Researcher: The target is an Arsenophonus protein containing a calcium-dependent cell adhesion molecule 1 membrane-binding domain.

Target sequence, possibly a single domain: MSNNQEQLAIRFLNKTGDGFPYRAFIRVHGIDEAAYIDSDKDFVTVGKILDDNMQHVAHLVIYDRYNLVKFNTATYFEYNATENQIEVNSDTLPLELEFERVDGFRFNLLLKNDD

Starting nanobody: EVQLVESGGGLVKPGGSLRLSCAASGFTFGHYLNFWFRQAPGKEREFVSAILDDGARFYADSVKGRFTISRDNAKNSLYLQMNSLRAEDTAVYYCVTPAKENGKTTLYWGQGTLVTVSS

Backbone model:
Amino acid sequence: MSNNQEQLAIRFLNKTGDGFPYRAFIRVHGIDEAAYIDSDKDFVTVGKILDDNMQHVAHLVIYDRYNLVKFNTATYFEYNATENQIEVNSDTLPLELEFERVDGFRFNLLLKNDD
Amino acid sequence: EVQLVESGGGLVKPGGSLRLSCAASGFTFGHYLNFWFRQAPGKEREFVSAILDDGARFYADSVKGRFTISRDNAKNSLYLQMNSLRAEDTAVYYCVTPAKENGKTTLYWGQGTLVTVSS
């Protein structure tokens, strides 16, 4: 059982009301394995970000129920050693996507309507 | 004051090539993650490529094998070599950099440079 390793974890939530499944792909610099995160399931551990002086690019792709690309975007994560938490910037994301903080290392990725 | 200025856009036929440049001032480019994004009229802006301070490079699947990101730290410049251009590459291309000032990260966008791929 790993002890408290302070790992980035993401849960993907469909807030559009359309009832359809979506899948997020995320690849974060500094984490060897990419993650696939199905909508409306539990958190998926993405990995550990160790370097508090690095902006870790995250390539983020959202696939619809037909496995077609709905969004192809990117953001970055940073580890804030002073607050012992991960920071994320949503300003590069389309308006339909947002990271919502749950705690220092966990985020909800929200898929919303652009209306 | 931080500024990013893109150049090198223009009109090109399908199958052609362009090289985009982004000149930075007011900070040292190579200490930060650098992005290229693009946005076609009426569409969502889209990730194209990224290069990190350690030189690692990332590409959207739609451009892999055709586009190459690079950085020249001596010239404080970022580049995007675009080969085998297609009509769907038509967009305004933006250089984007999260730069840290006084412990706070600010995301800077250039003005954009227009690439038109048309017969």

How does the nanobody sit?

Modeller: Its CDR residues Leu33, Phe35 and Pro98 cover a patch formed by target Gln55, Val57 and Tyr76, while its Leu52 and Phe58 meet target His29 and Val57. Framework Phe47 pairs backbones with target Asn72, and binder Phe37, Leu107 and Trp109 gather around target Thr92. Numbering is sequential along each chain, not an antibody scheme. All structures and effects here come from computation rather than experiment.

Researcher: What does A56S/P98L/K100L do to the nanobody?

Modeller: Predicted binding is greatly reduced. In CDR3, Pro98 lay against target Gln55 and Tyr76, whereas binder Ala56 and Lys100 only grazed the surface. The mutant cannot be placed reliably, and the effects of its swaps cannot be separated here.

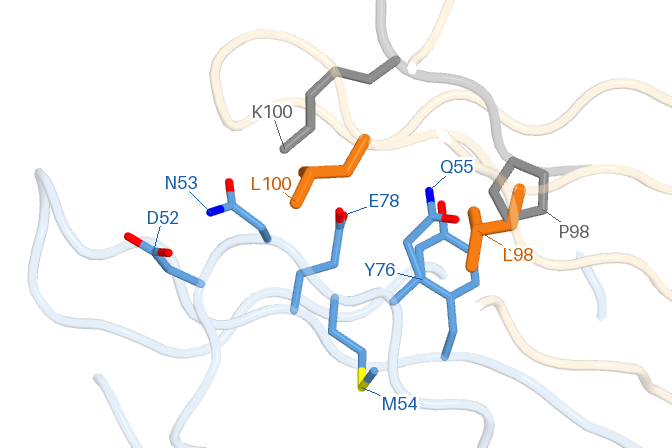
P98L and K100L overlaid on the parent's pose near target Gln55, Tyr76 and Glu78, with old side chains gray, new ones orange and target residues blue. These views use one predicted model apiece and draw its polar contacts as dashes; some don't hold up in repeat predictions, and the text doesn't count them.

Researcher: And P98L alone?

Modeller: It scores far below the parent sequence, with no dependable pose. Proline restricts the backbone, which here hydrogen-bonded to target Gln55, so leucine may lose the loop shape behind that bond. This swap could account for the previous result.

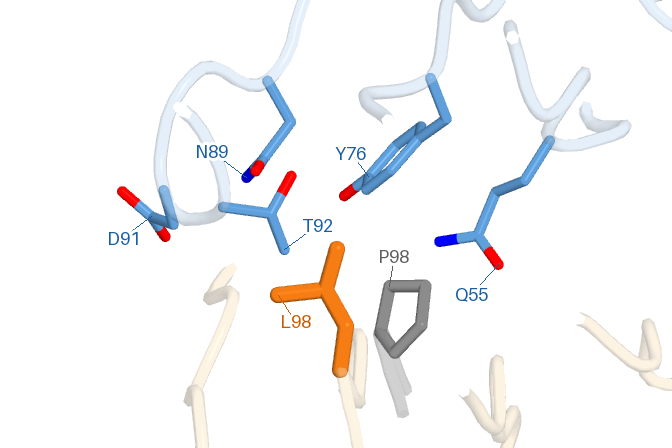
P98L beside target Gln55 and Tyr76.

Researcher: What about Y32A, in CDR1?

Modeller: Predicted binding is essentially unchanged. The tyrosine only brushed target Gln55, and alanine makes no lasting contact. Binder Leu33 loses its hydrogen bond to that glutamine and Pro98 its packing against it, apparently at little cost. The parent sequence stays.

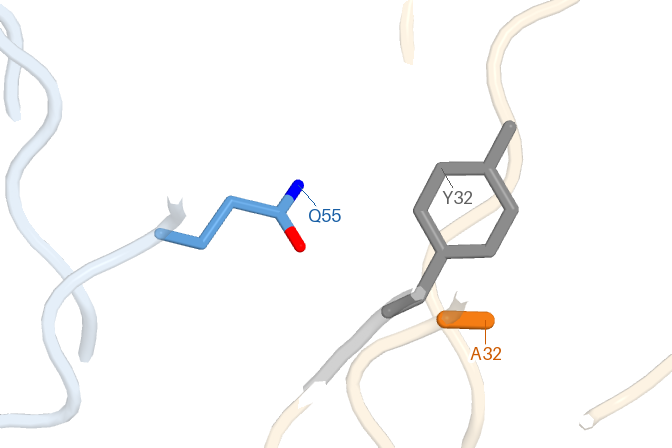
Y32A near target Gln55.

Researcher: Does K100R make a difference?

Modeller: It scores about level with the parent sequence and is not kept. Lysine lightly touched target Glu78. Arginine preserves the positive charge but finds no steady partner.

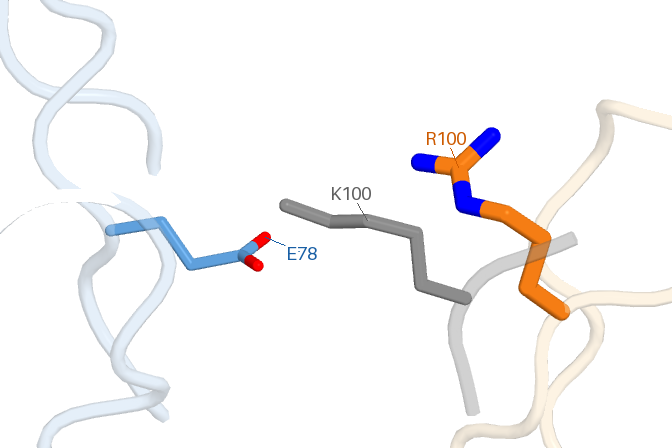
K100R near target Glu78.

Researcher: How does F35A fare?

Modeller: It is a much poorer predicted binder. This CDR1 ring rested on target Val57 and Tyr76. Alanine probably leaves a hollow in that hydrophobic patch, though the mutant's placement is uncertain.

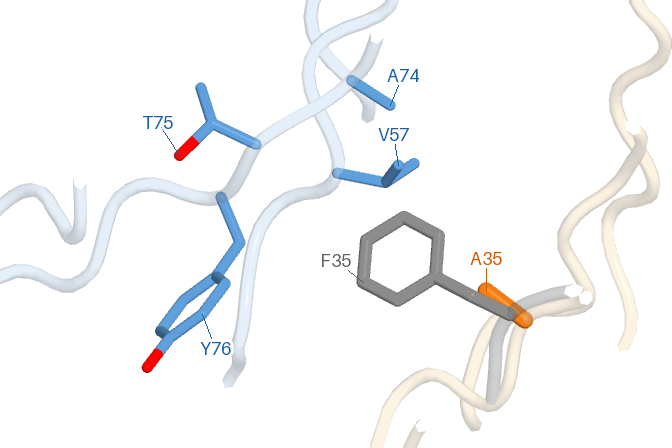
F35A overlaid on the parent's pose, with target Val57, Ala74, Thr75 and Tyr76.

Researcher: And A50W/F58Y/P98E?

Modeller: The calculation strongly disfavors it and settles on no reliable pose. In CDR2, Ala50 skimmed target Val57, and Phe58 lay against target His29 and Val57. Added bulk, a new hydroxyl or a charge replacing the proline could each be responsible.

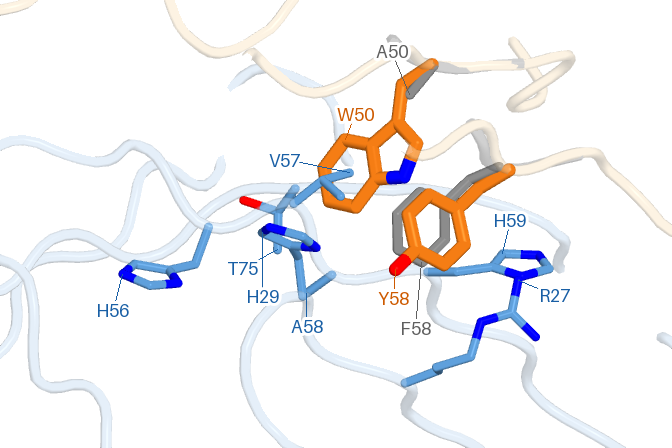
F58Y and A50W overlaid on the parent's pose, near target His29, Val57 and His59.

Researcher: What happens with A56S/R57T/T105S?

Modeller: Predicted binding is improved, and this becomes the parent sequence. In CDR2, position 56 still grazes target His29 and position 57 still lacks steady contact. In CDR3, Ser105 trades threonine's hydrogen bond to target Glu78 for light touches on target Gln55, Tyr76 and Glu78. These contacts don't explain the gain, and no single swap can take the credit.

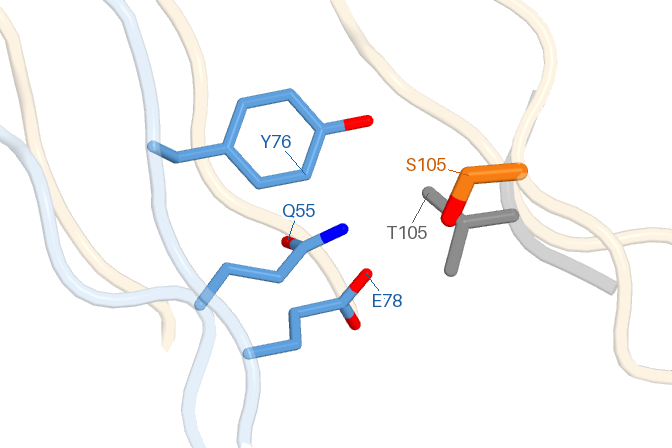
T105S among target Gln55, Tyr76 and Glu78.

Researcher: From there, what does D53S/S105W/L107F do?

Modeller: It is predicted to bind much worse. Ser53 loses a faint CDR2 contact with target Met54. Trp105 presses on target Gln55 and Tyr76 and hydrogen-bonds to target Glu78 and Asn89, while Phe107 adds target Tyr76 to leucine's contacts. However, Pro98 loses its backbone bond to target Gln55, so the larger rings may displace CDR3.

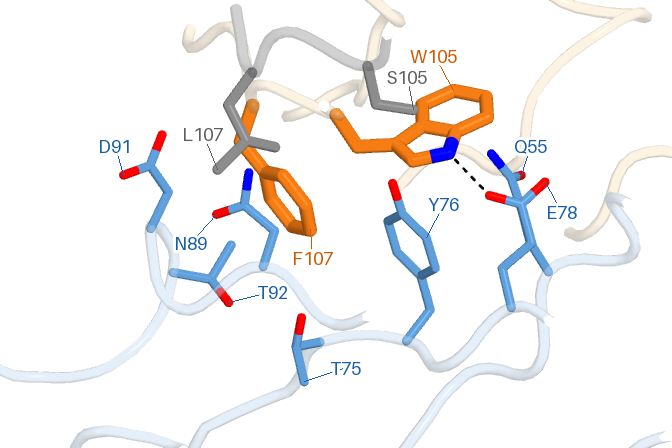
S105W and L107F with target Gln55, Tyr76, Glu78 and Asn89.

Researcher: And P98L/S105W/L107F?

Modeller: That mutant scores far below the parent sequence and has no trustworthy pose. It removes the proline again and enlarges two CDR3 side chains, including Leu107, which sat against target Asn89, Asp91 and Thr92.

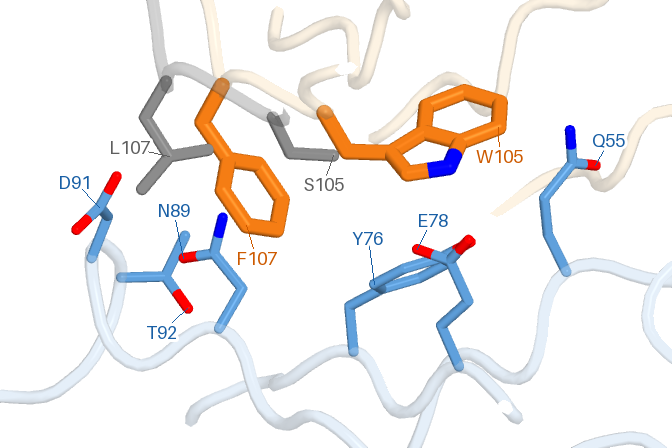
S105W and L107F near target Tyr76, Asn89, Asp91 and Thr92.

Researcher: What about K104E/S105W/L107F?

Modeller: Predicted binding is sharply reduced. Binder position 104 holds no steady contact with either charge. Both new rings reach target Tyr76, Trp105 hydrogen-bonds to target Glu78, and Phe58 gains target Val28. The contacts don't account for the drop, a reminder that touching more need not mean fitting better.

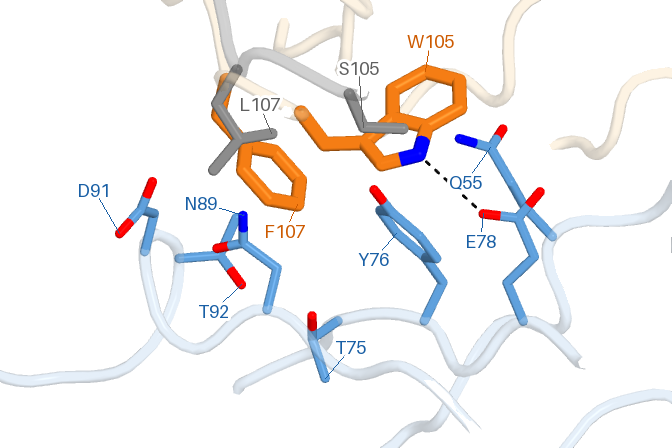
S105W and L107F beside target Gln55, Tyr76 and Glu78.

Researcher: How does H31N/L52Y/N102G come out?

Modeller: It is strongly disfavored. Binder positions 31 and 102 remain without steady contacts, and Tyr52 meets target His29 and Val57 as leucine did. But Phe58 shifts from target His29 to His59, and Leu33 loses its hydrogen bond to target Gln55 and its contact with target Tyr76. Tyrosine may crowd its neighbours, although the other swaps could also alter the loops.

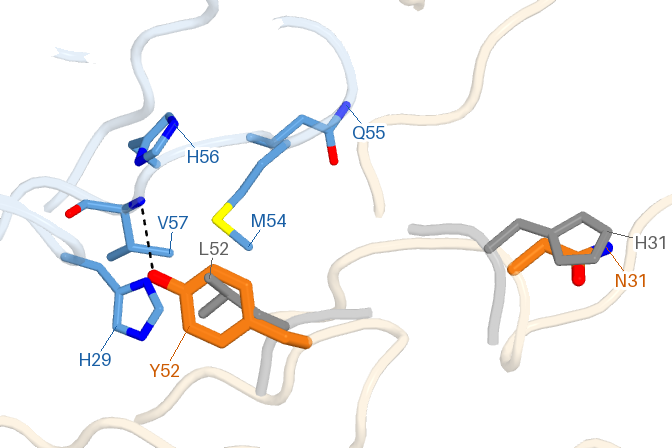
L52Y and H31N with target His29, Gln55 and Val57.

Researcher: What does S105W do by itself?

Modeller: It gives a far poorer predicted binder, with no settled pose. Serine sat lightly among target Gln55, Tyr76 and Glu78, where tryptophan is probably too large to fit comfortably. That could explain the earlier mutants carrying it, leaving the effect of L107F unresolved.

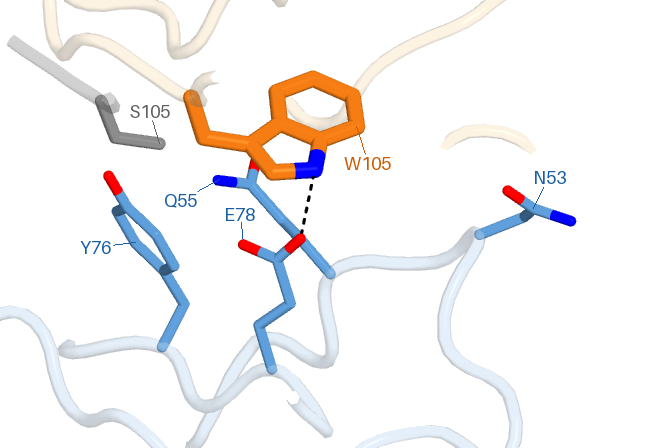
S105W near target Asn53, Gln55, Tyr76 and Glu78.

Researcher: And F35Y?

Modeller: It scores far below the parent sequence, in which Phe35 nestles against target Val57, Ala74 and Thr75. Burying a hydroxyl without a partner could be costly, but there is no reliable pose to confirm that.

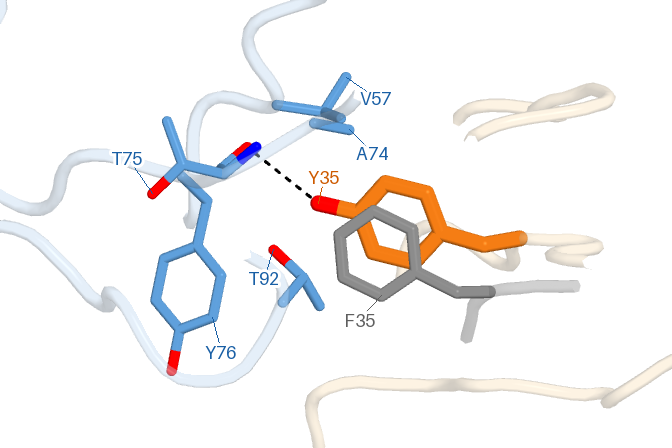
F35Y among target Val57, Ala74, Thr75 and Tyr76.

Researcher: What comes of F35L/S56K/L107H?

Modeller: It is predicted to bind far worse, and its placement is uncertain. It removes the ring over target Val57, puts a long charged side chain near target His29, and makes the residue against target Asn89, Asp91 and Thr92 more polar. Any of these might contribute.

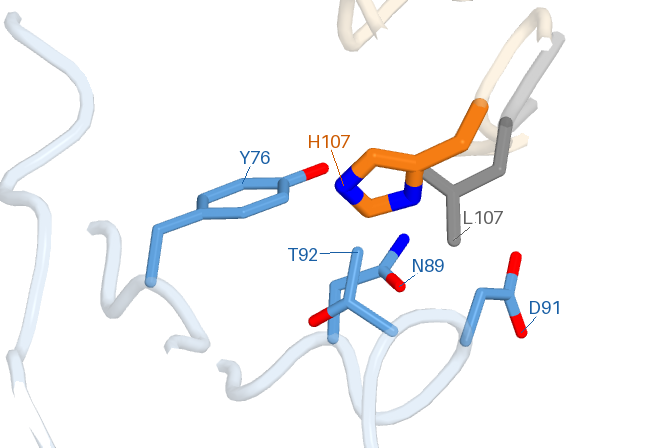
L107H beside target Tyr76, Asn89, Asp91 and Thr92.

Researcher: How does P98L do in the current parent sequence?

Modeller: The calculation again disfavors it heavily. Leucine still touches target Gln55 but lacks proline's backbone bond to it and the contact with target Tyr76. Leu33 also loses its bond to that glutamine, and Leu107 leaves target Asp91, suggesting that proline helps position its neighbours.

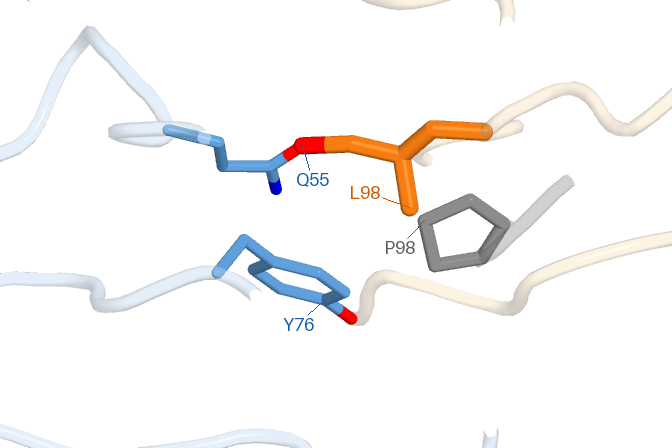
P98L with target Gln55 and Tyr76.

Researcher: What about L52S?

Modeller: It scores far above the parent sequence and replaces it. Leucine lay against target His29 and Val57, whereas serine only skims the histidine. Binder Ser56 now hydrogen-bonds to that histidine, and Phe35 gains contact with target Tyr76. A smaller residue probably lets CDR2 settle better, consistent with the poor showing of the mutant carrying Tyr52.

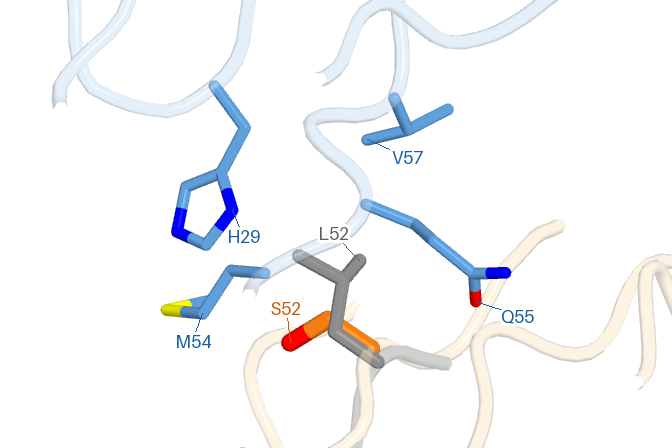
L52S near target His29 and Val57.

Researcher: And L33Q?

Modeller: Predicted binding is greatly reduced. Leu33 spanned target Gln55, Val57 and Tyr76, with a backbone bond to the first, while glutamine merely grazes target His29. Phe35 also loses target Thr75 and Tyr76, and framework Glu44 loses target Phe71. A polar side chain on this largely hydrophobic patch seems to shift the whole nanobody.

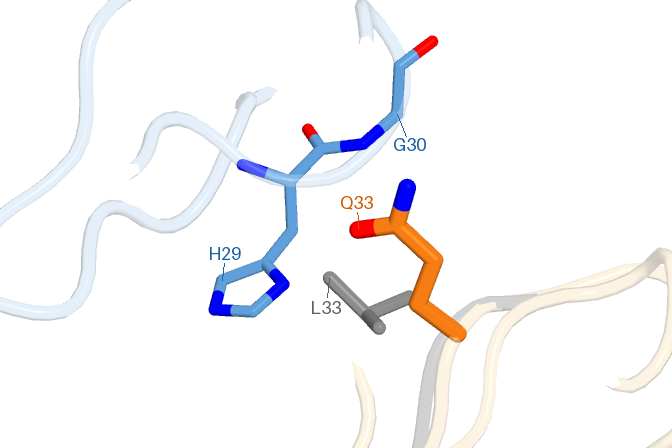
L33Q near target His29 and Gly30, with the parent overlaid on the mutant's pose.

Researcher: Which design is best overall?

Modeller: The one carrying L52S/A56S/R57T/T105S, a far better predicted binder than the start, with a confidently modelled interface.

Its sequence is: EVQLVESGGGLVKPGGSLRLSCAASGFTFGHYLNFWFRQAPGKEREFVSAISDDGSTFYADSVKGRFTISRDNAKNSLYLQMNSLRAEDTAVYYCVTPAKENGKSTLYWGQGTLVTVSS

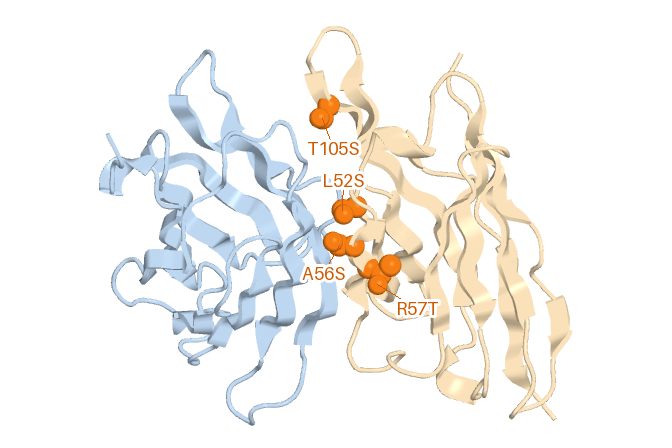
The final complex, with the target pale blue, the binder pale orange and side chains differing from the start as orange spheres.

Researcher: So what does this target want from a binder?

Modeller: The predictions favor hydrophobic Leu33, an unmodified phenyl ring at 35 and rigid Pro98 over target Gln55, Val57 and Tyr76. Around that core they favor small polar residues: Ser52, with Ser56 hydrogen-bonding to target His29, and Ser105, which in the final design bonds to target Gln55 and Glu78. Only Ser52 shows its benefit as a single swap.

The final model also has Lys100 in a salt bridge with target Glu78, Leu107 against target Asn89, Asp91 and Thr92, and framework support from Phe37, Phe47 and Trp109, three positions no mutant probes.

The predictions argue against replacing Pro98, making position 33 polar, shrinking or hydroxylating Phe35, and putting bulk at 52 or 105, even where it offers extra contacts.